# Designing a minibinder for Oxalobacter lysozyme

Target, lysozyme from Oxalobacter: MTEAEKEAKKLIAQYEGCRLKAYKCPAGKWTIGYGHTEGVKEGDVWTQERADAELVMEIDKYRAAVLRVCPTLKATSNRLGACISLAHNIGIGNFSGSSVAKYIRRGEYRAAADAFGLWVNAGGKKLPGLVSRRQAEQTVFRRDEDV

Starting binder: DEESEESRATAEELERLFDQIDEVLIRMIRRAGEIPSLSERFTRLLAAIIEQYQEARRARDLAALERIARNAERIAEFIEGASEEELRAWLAAQ

All structures and binding effects here are predictions from computer-generated interfaces, not measurements.

## Ala47 to Val

Does binding go up, down or stay flat after swapping the binder's Ala47 to Val?

Prediction: Down. Ala47, in the binder's second helix, rests against target Leu127. Valine also reaches Val120 and Ala122, but binder Asp22 stops packing against target Tyr103. The branched side chain may nudge the binder out of position.

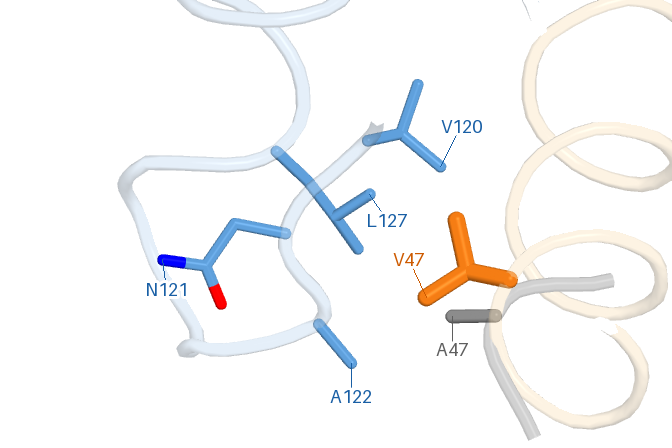
Ala47 to Val beside target Val120, Ala122 and Leu127, with the old side chain gray, the new one orange and target residues blue. Dashes in these pictures mark polar contacts in a single prediction; the discussion ignores those that don't recur across predictions.

## Asp19 to Gln, Arg57 to Ser

Is a mutant with Asp19 to Gln and Arg57 to Ser likely to gain or lose affinity?

Prediction: Likely to lose a great deal. First-helix Asp19 forms salt bridges with target Lys102 and Arg106, while second-helix Arg57 hydrogen-bonds to Ser99 and the Gly97 backbone. The mutant cannot be placed reliably on the target. Neutralizing Asp19 beside a positive patch is a plausible cause, but either swap could contribute.

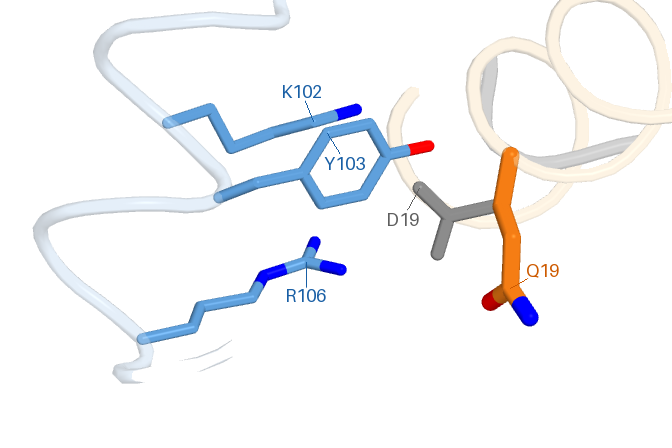
Asp19 to Gln, laid onto the earlier design's pose, near target Lys102 and Arg106.

## Phe18 to Tyr, Arg30 to Gln

Do Phe18 to Tyr and Arg30 to Gln together improve binding?

Prediction: No, a regression. Either ring at first-helix position 18 only grazes target Lys102. Further along, Arg30 pairs with target Asp114, whereas neutral glutamine finds no lasting partner. The lost salt bridge is the likelier, though unproven, cause.

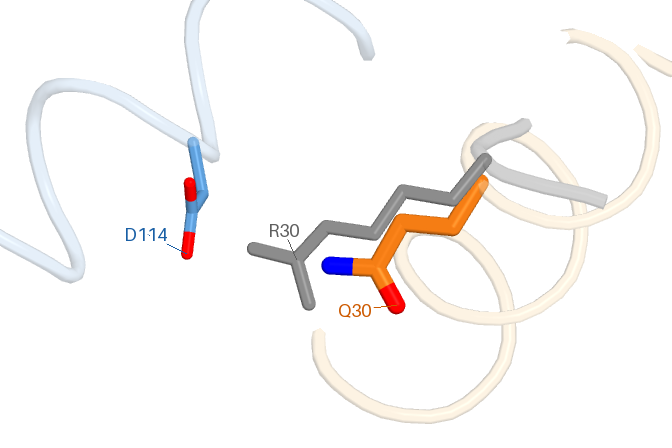
Arg30 to Gln near target Asp114.

## Arg57 to Lys, Ala93 to Arg

Would Arg57 to Lys with Ala93 to Arg be worth keeping?

Prediction: Not especially; binding barely changes. Lysine merely brushes target Gly97 and Ser99, where arginine makes hydrogen bonds, and fourth-helix position 93 stays off the interface. Binder Glu15, Asp22 and Gln54 also lose contacts. Arg57's bonds may therefore be dispensable, at least while the positive charge remains.

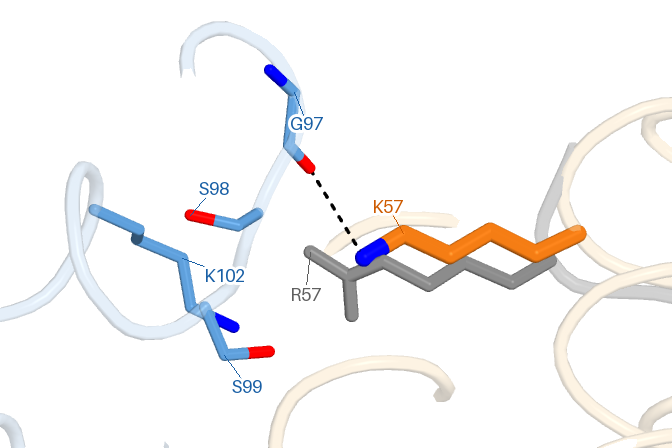
Arg57 to Lys near target Gly97, Ser99 and Lys102.

## Glu23 to Pro, Ala48 to Gly

Is binding up, down or flat after Glu23 to Pro and Ala48 to Gly?

Prediction: Up. Neither original residue holds the target. Proline, in the first helix, just grazes target Tyr103, and glycine, in the second, has no steady partner. Contacts do not explain the gain, though both residues tend to disturb helices and might adjust their shape. This mutant becomes the best design so far.

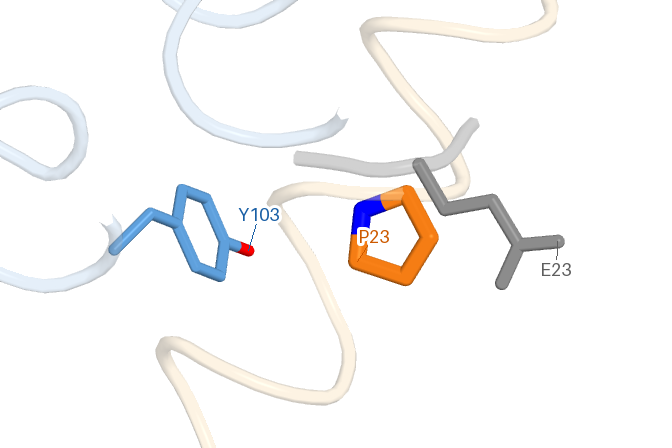
Glu23 to Pro beside target Tyr103.

## Ile29 to Tyr, Gln54 to Arg

Are Ile29 to Tyr and Gln54 to Arg likely to raise or lower affinity?

Prediction: Likely to lower it. First-helix Ile29 lies against target Gly117, while the larger tyrosine meets Val120 instead. In the second helix, arginine keeps Gln54's packing on target Trp119 but loses its hydrogen bond to the Leu118 backbone. Either change could be responsible.

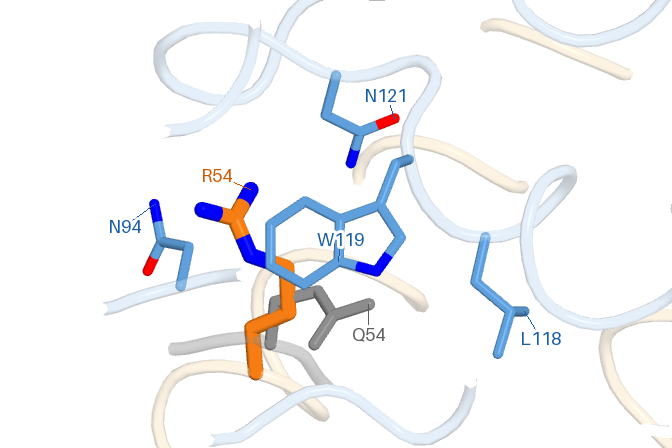
Gln54 to Arg near target Leu118, Trp119 and Asn121.

## Gln54 to Arg

Does Gln54 to Arg alone improve binding?

Prediction: No; binding is neither better nor worse. Arginine again lies against target Trp119 without bonding to Leu118. Since that trade costs little, Tyr29 probably accounts for the previous mutant's decline.

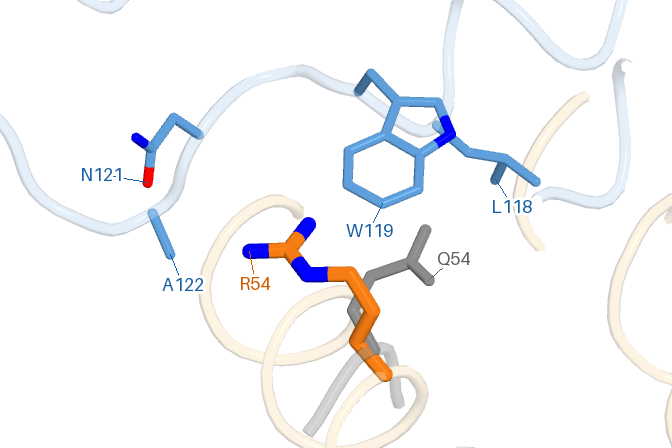
Gln54 to Arg beside target Leu118 and Trp119.

## Gly48 to Met

Would Gly48 to Met be worth adopting?

Prediction: No, binding declines with it. Neither residue makes steady contact with the target, so the cause is unclear. This second-helix position may simply favor a minimal side chain, and Gly48 stays.

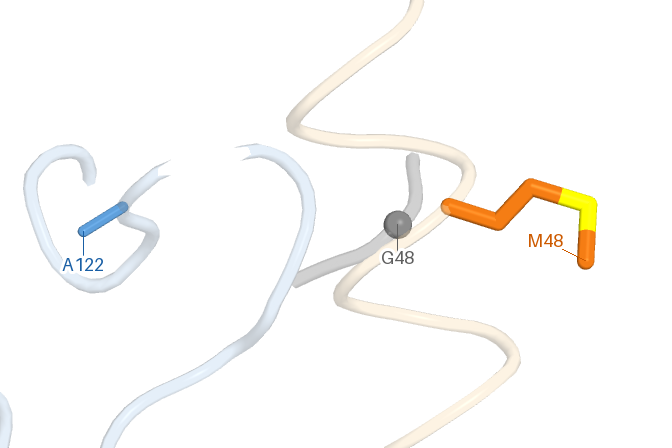
Gly48 to Met near target Ala122.

## Ile26 to Leu, Glu34 to Gln

Up, down or flat: what happens to binding after Ile26 to Leu and Glu34 to Gln?

Prediction: Down. Both sit in the first helix, with position 34 making no steady contact. Ile26 packs against target Asp114, and leucine adds Ala115 and Leu118. Binder Ala47 gains a backbone hydrogen bond to target Asn121, but Ile29 and Ile50 lose their packing and Arg30 its salt bridge. Leucine's different branching may displace its neighbors.

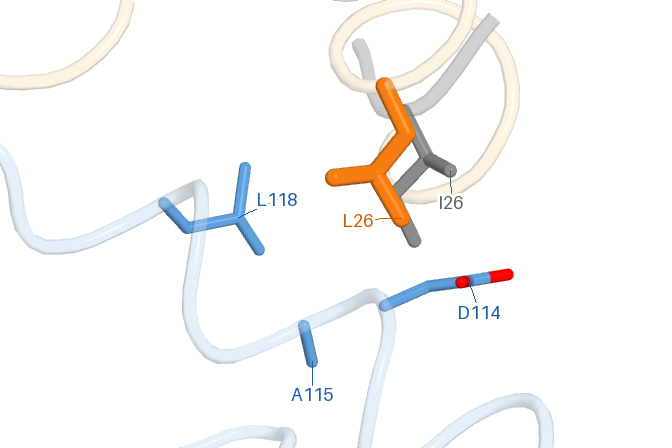
Ile26 to Leu beside target Asp114, Ala115 and Leu118.

## Ile26 to Leu, Glu40 to Leu

Is a mutant with Ile26 to Leu and Glu40 to Leu likely to gain or lose affinity?

Prediction: Likely to lose it. Leu26 spreads from target Asp114 to Gly117 and Leu118, while second-helix position 40 has no steady partner before or after. Binder Ala47 and Glu51 gain hydrogen bonds to target Asn121. These added contacts do not explain a decline, but Leu26 is common to this mutant and the previous one.

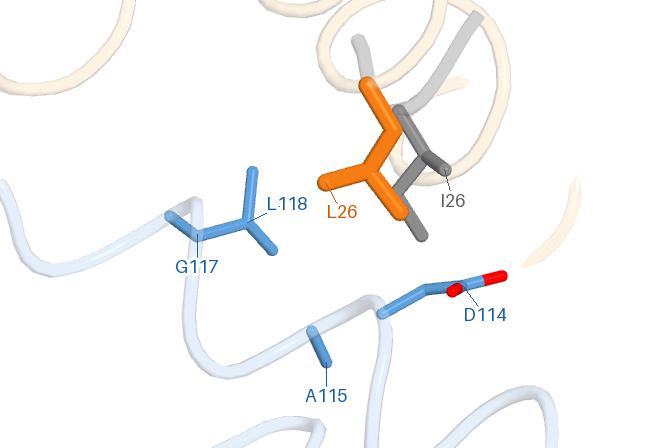
Ile26 to Leu beside target Asp114, Gly117 and Leu118.

## Phe18 to Gln

Does Phe18 to Gln represent an improvement in binding?

Prediction: Yes, an improvement. Where phenylalanine only skims target Lys102, glutamine hydrogen-bonds to Lys102, Ser99 and the Gly97 backbone. A flexible amide seems to suit this polar patch better than a ring. Binder Asp22 trades its links to target Lys102 and Tyr103 for packing on Ser99 and Leu118, and Ile26 reaches Ala115. Gln18 joins Pro23 and Gly48 in the best design so far.

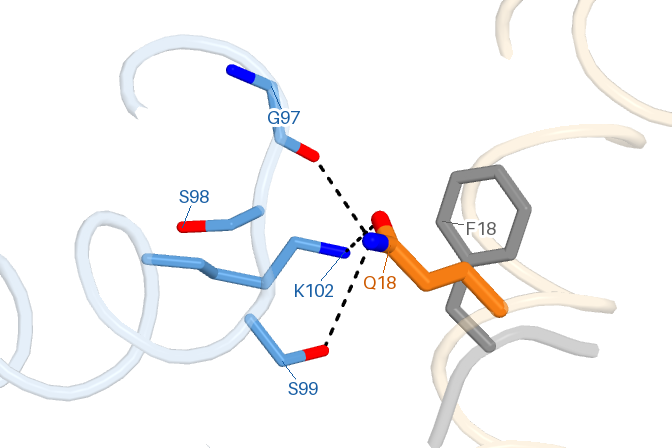
Phe18 to Gln beside target Gly97, Ser99 and Lys102.

## Glu40 to Leu, Gln54 to Arg

Would Glu40 to Leu with Gln54 to Arg be worth keeping?

Prediction: Yes, binding improves with them. Unlike the unengaged glutamate, Leu40 packs against target Pro128, a natural nonpolar partner. Arg54 keeps glutamine's contact with Trp119 and adds hydrogen bonds to Asn121 and the backbones of Leu118 and Val120. Binder Asp22 returns to target Lys102 and Tyr103, while Gln18 releases Gly97.

Neither swap makes these new contacts in earlier mutants, so the benefit may depend on their pairing or on Gln18. Both are carried forward.

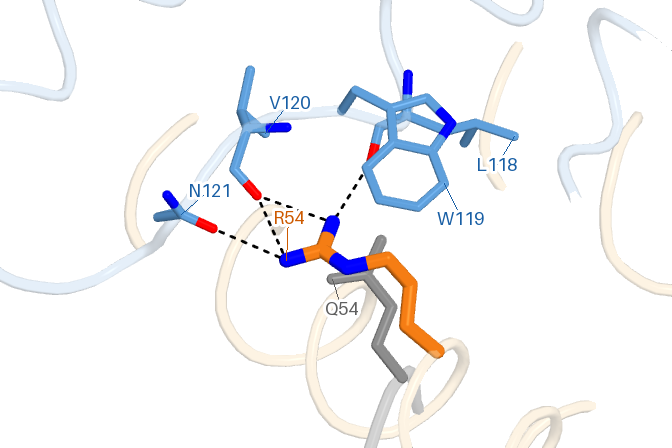
Gln54 to Arg beside target Leu118, Trp119, Val120 and Asn121.

## Ile26 to Leu, Ile29 to Tyr

Does binding rise, fall or hold after Ile26 to Leu and Ile29 to Tyr?

Prediction: It falls. Leu26 extends beyond target Asp114 to Tyr103, Ala115 and Leu118. Tyr29 keeps Gly117, touches Asp114 and hydrogen-bonds to Gln138. However, binder Asp22 loses its hydrogen bonds to target Ser99 and Tyr103, suggesting that the pair reseats the first helix unfavorably.

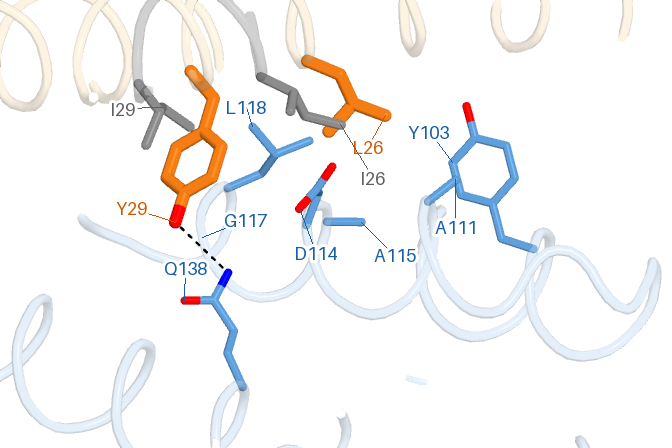
Ile26 to Leu and Ile29 to Tyr near target Tyr103, Asp114, Gly117 and Gln138.

## Ile29 to Tyr, Ser39 to Phe

Are Ile29 to Tyr and Ser39 to Phe likely to strengthen or weaken binding?

Prediction: Likely to weaken it sharply. Tyr29 keeps isoleucine's contact with target Gly117, and second-helix Phe39 reaches Val131, which serine does not. Meanwhile binder Glu51 loses its contact with target Asn121 and its bond to Ala122, and Arg54 its bond to Val120. The bulky rings may pry the second helix from this loop.

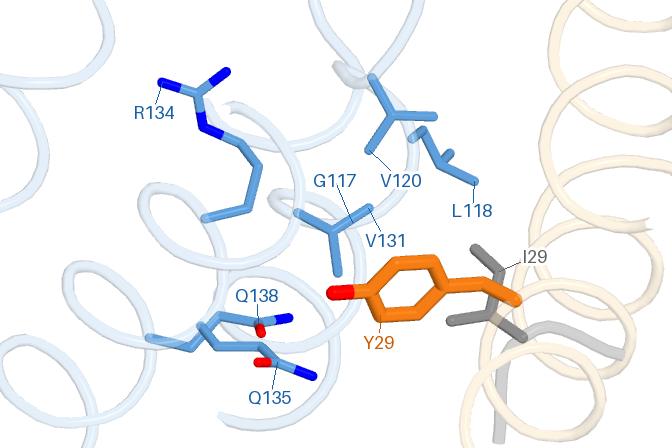
Ile29 to Tyr near target Gly117, Val120 and Val131.

## Ser7 to Glu, Ile29 to Tyr

Do Ser7 to Glu and Ile29 to Tyr improve binding?

Prediction: No, a regression. Position 7, early in the first helix, stays off the interface. Tyr29 keeps target Gly117 and bonds to Gln138, but binder Asp22 lets go of target Tyr103, and Arg54 loses its bond to Asn121. Every Tyr29 mutant fares worse, suggesting that the ring is too large here.

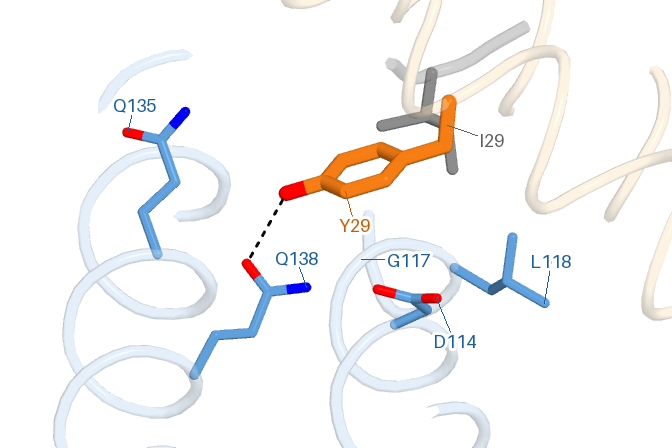
Ile29 to Tyr beside target Gly117 and Gln138.

## The resulting design

The best design overall carries Phe18 to Gln, Glu23 to Pro, Glu40 to Leu, Ala48 to Gly and Gln54 to Arg. It is predicted to bind far better than the starting binder, with a confidently modelled interface.

Its sequence: DEESEESRATAEELERLQDQIDPVLIRMIRRAGEIPSLSLRFTRLLAGIIEQYREARRARDLAALERIARNAERIAEFIEGASEEELRAWLAAQ

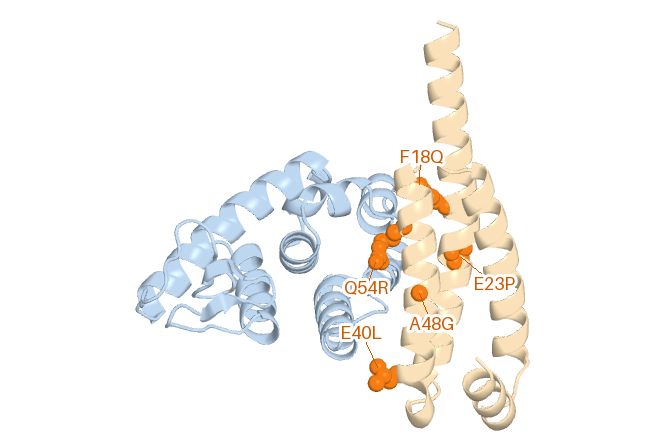
The final complex, with the target pale blue, the binder pale orange and side chains that differ from the start as orange spheres.

## What this target wants from a binder

On the binder's first helix, the predictions favor acidic Glu15, Asp19 and Asp22 facing the target's positive Lys102 and Arg106, with Asp22 also bonding to Ser99 and Tyr103. Glutamine is preferred to phenylalanine at 18, although its bonds are not prominent in the final model. Nonpolar Leu25, Ile26 and Ile29 cover target Leu118, Asp114 and Gly117, respectively.

On the second helix, they favor Leu40 against target Pro128, Thr43 against Leu127, Ile50 against Leu118 and a small Ala47. Long polar side chains (Arg44, Glu51 and Arg54) hydrogen-bond along the target's Trp119 to Gly124 loop, and Arg57 reaches Gly97 and Ser99. Pro23 and Gly48 are favored together, for unclear reasons.

The predictions discourage valine at 47, methionine at 48 and tyrosine at 29. With less certainty, since these swaps never appear alone, they also discourage leucine at 26, phenylalanine at 39 and removing the charge at 19, 30 or 57. Extra contacts at the swapped residue often accompany weaker predicted binding, so a new side chain must also leave the rest of the interface well seated.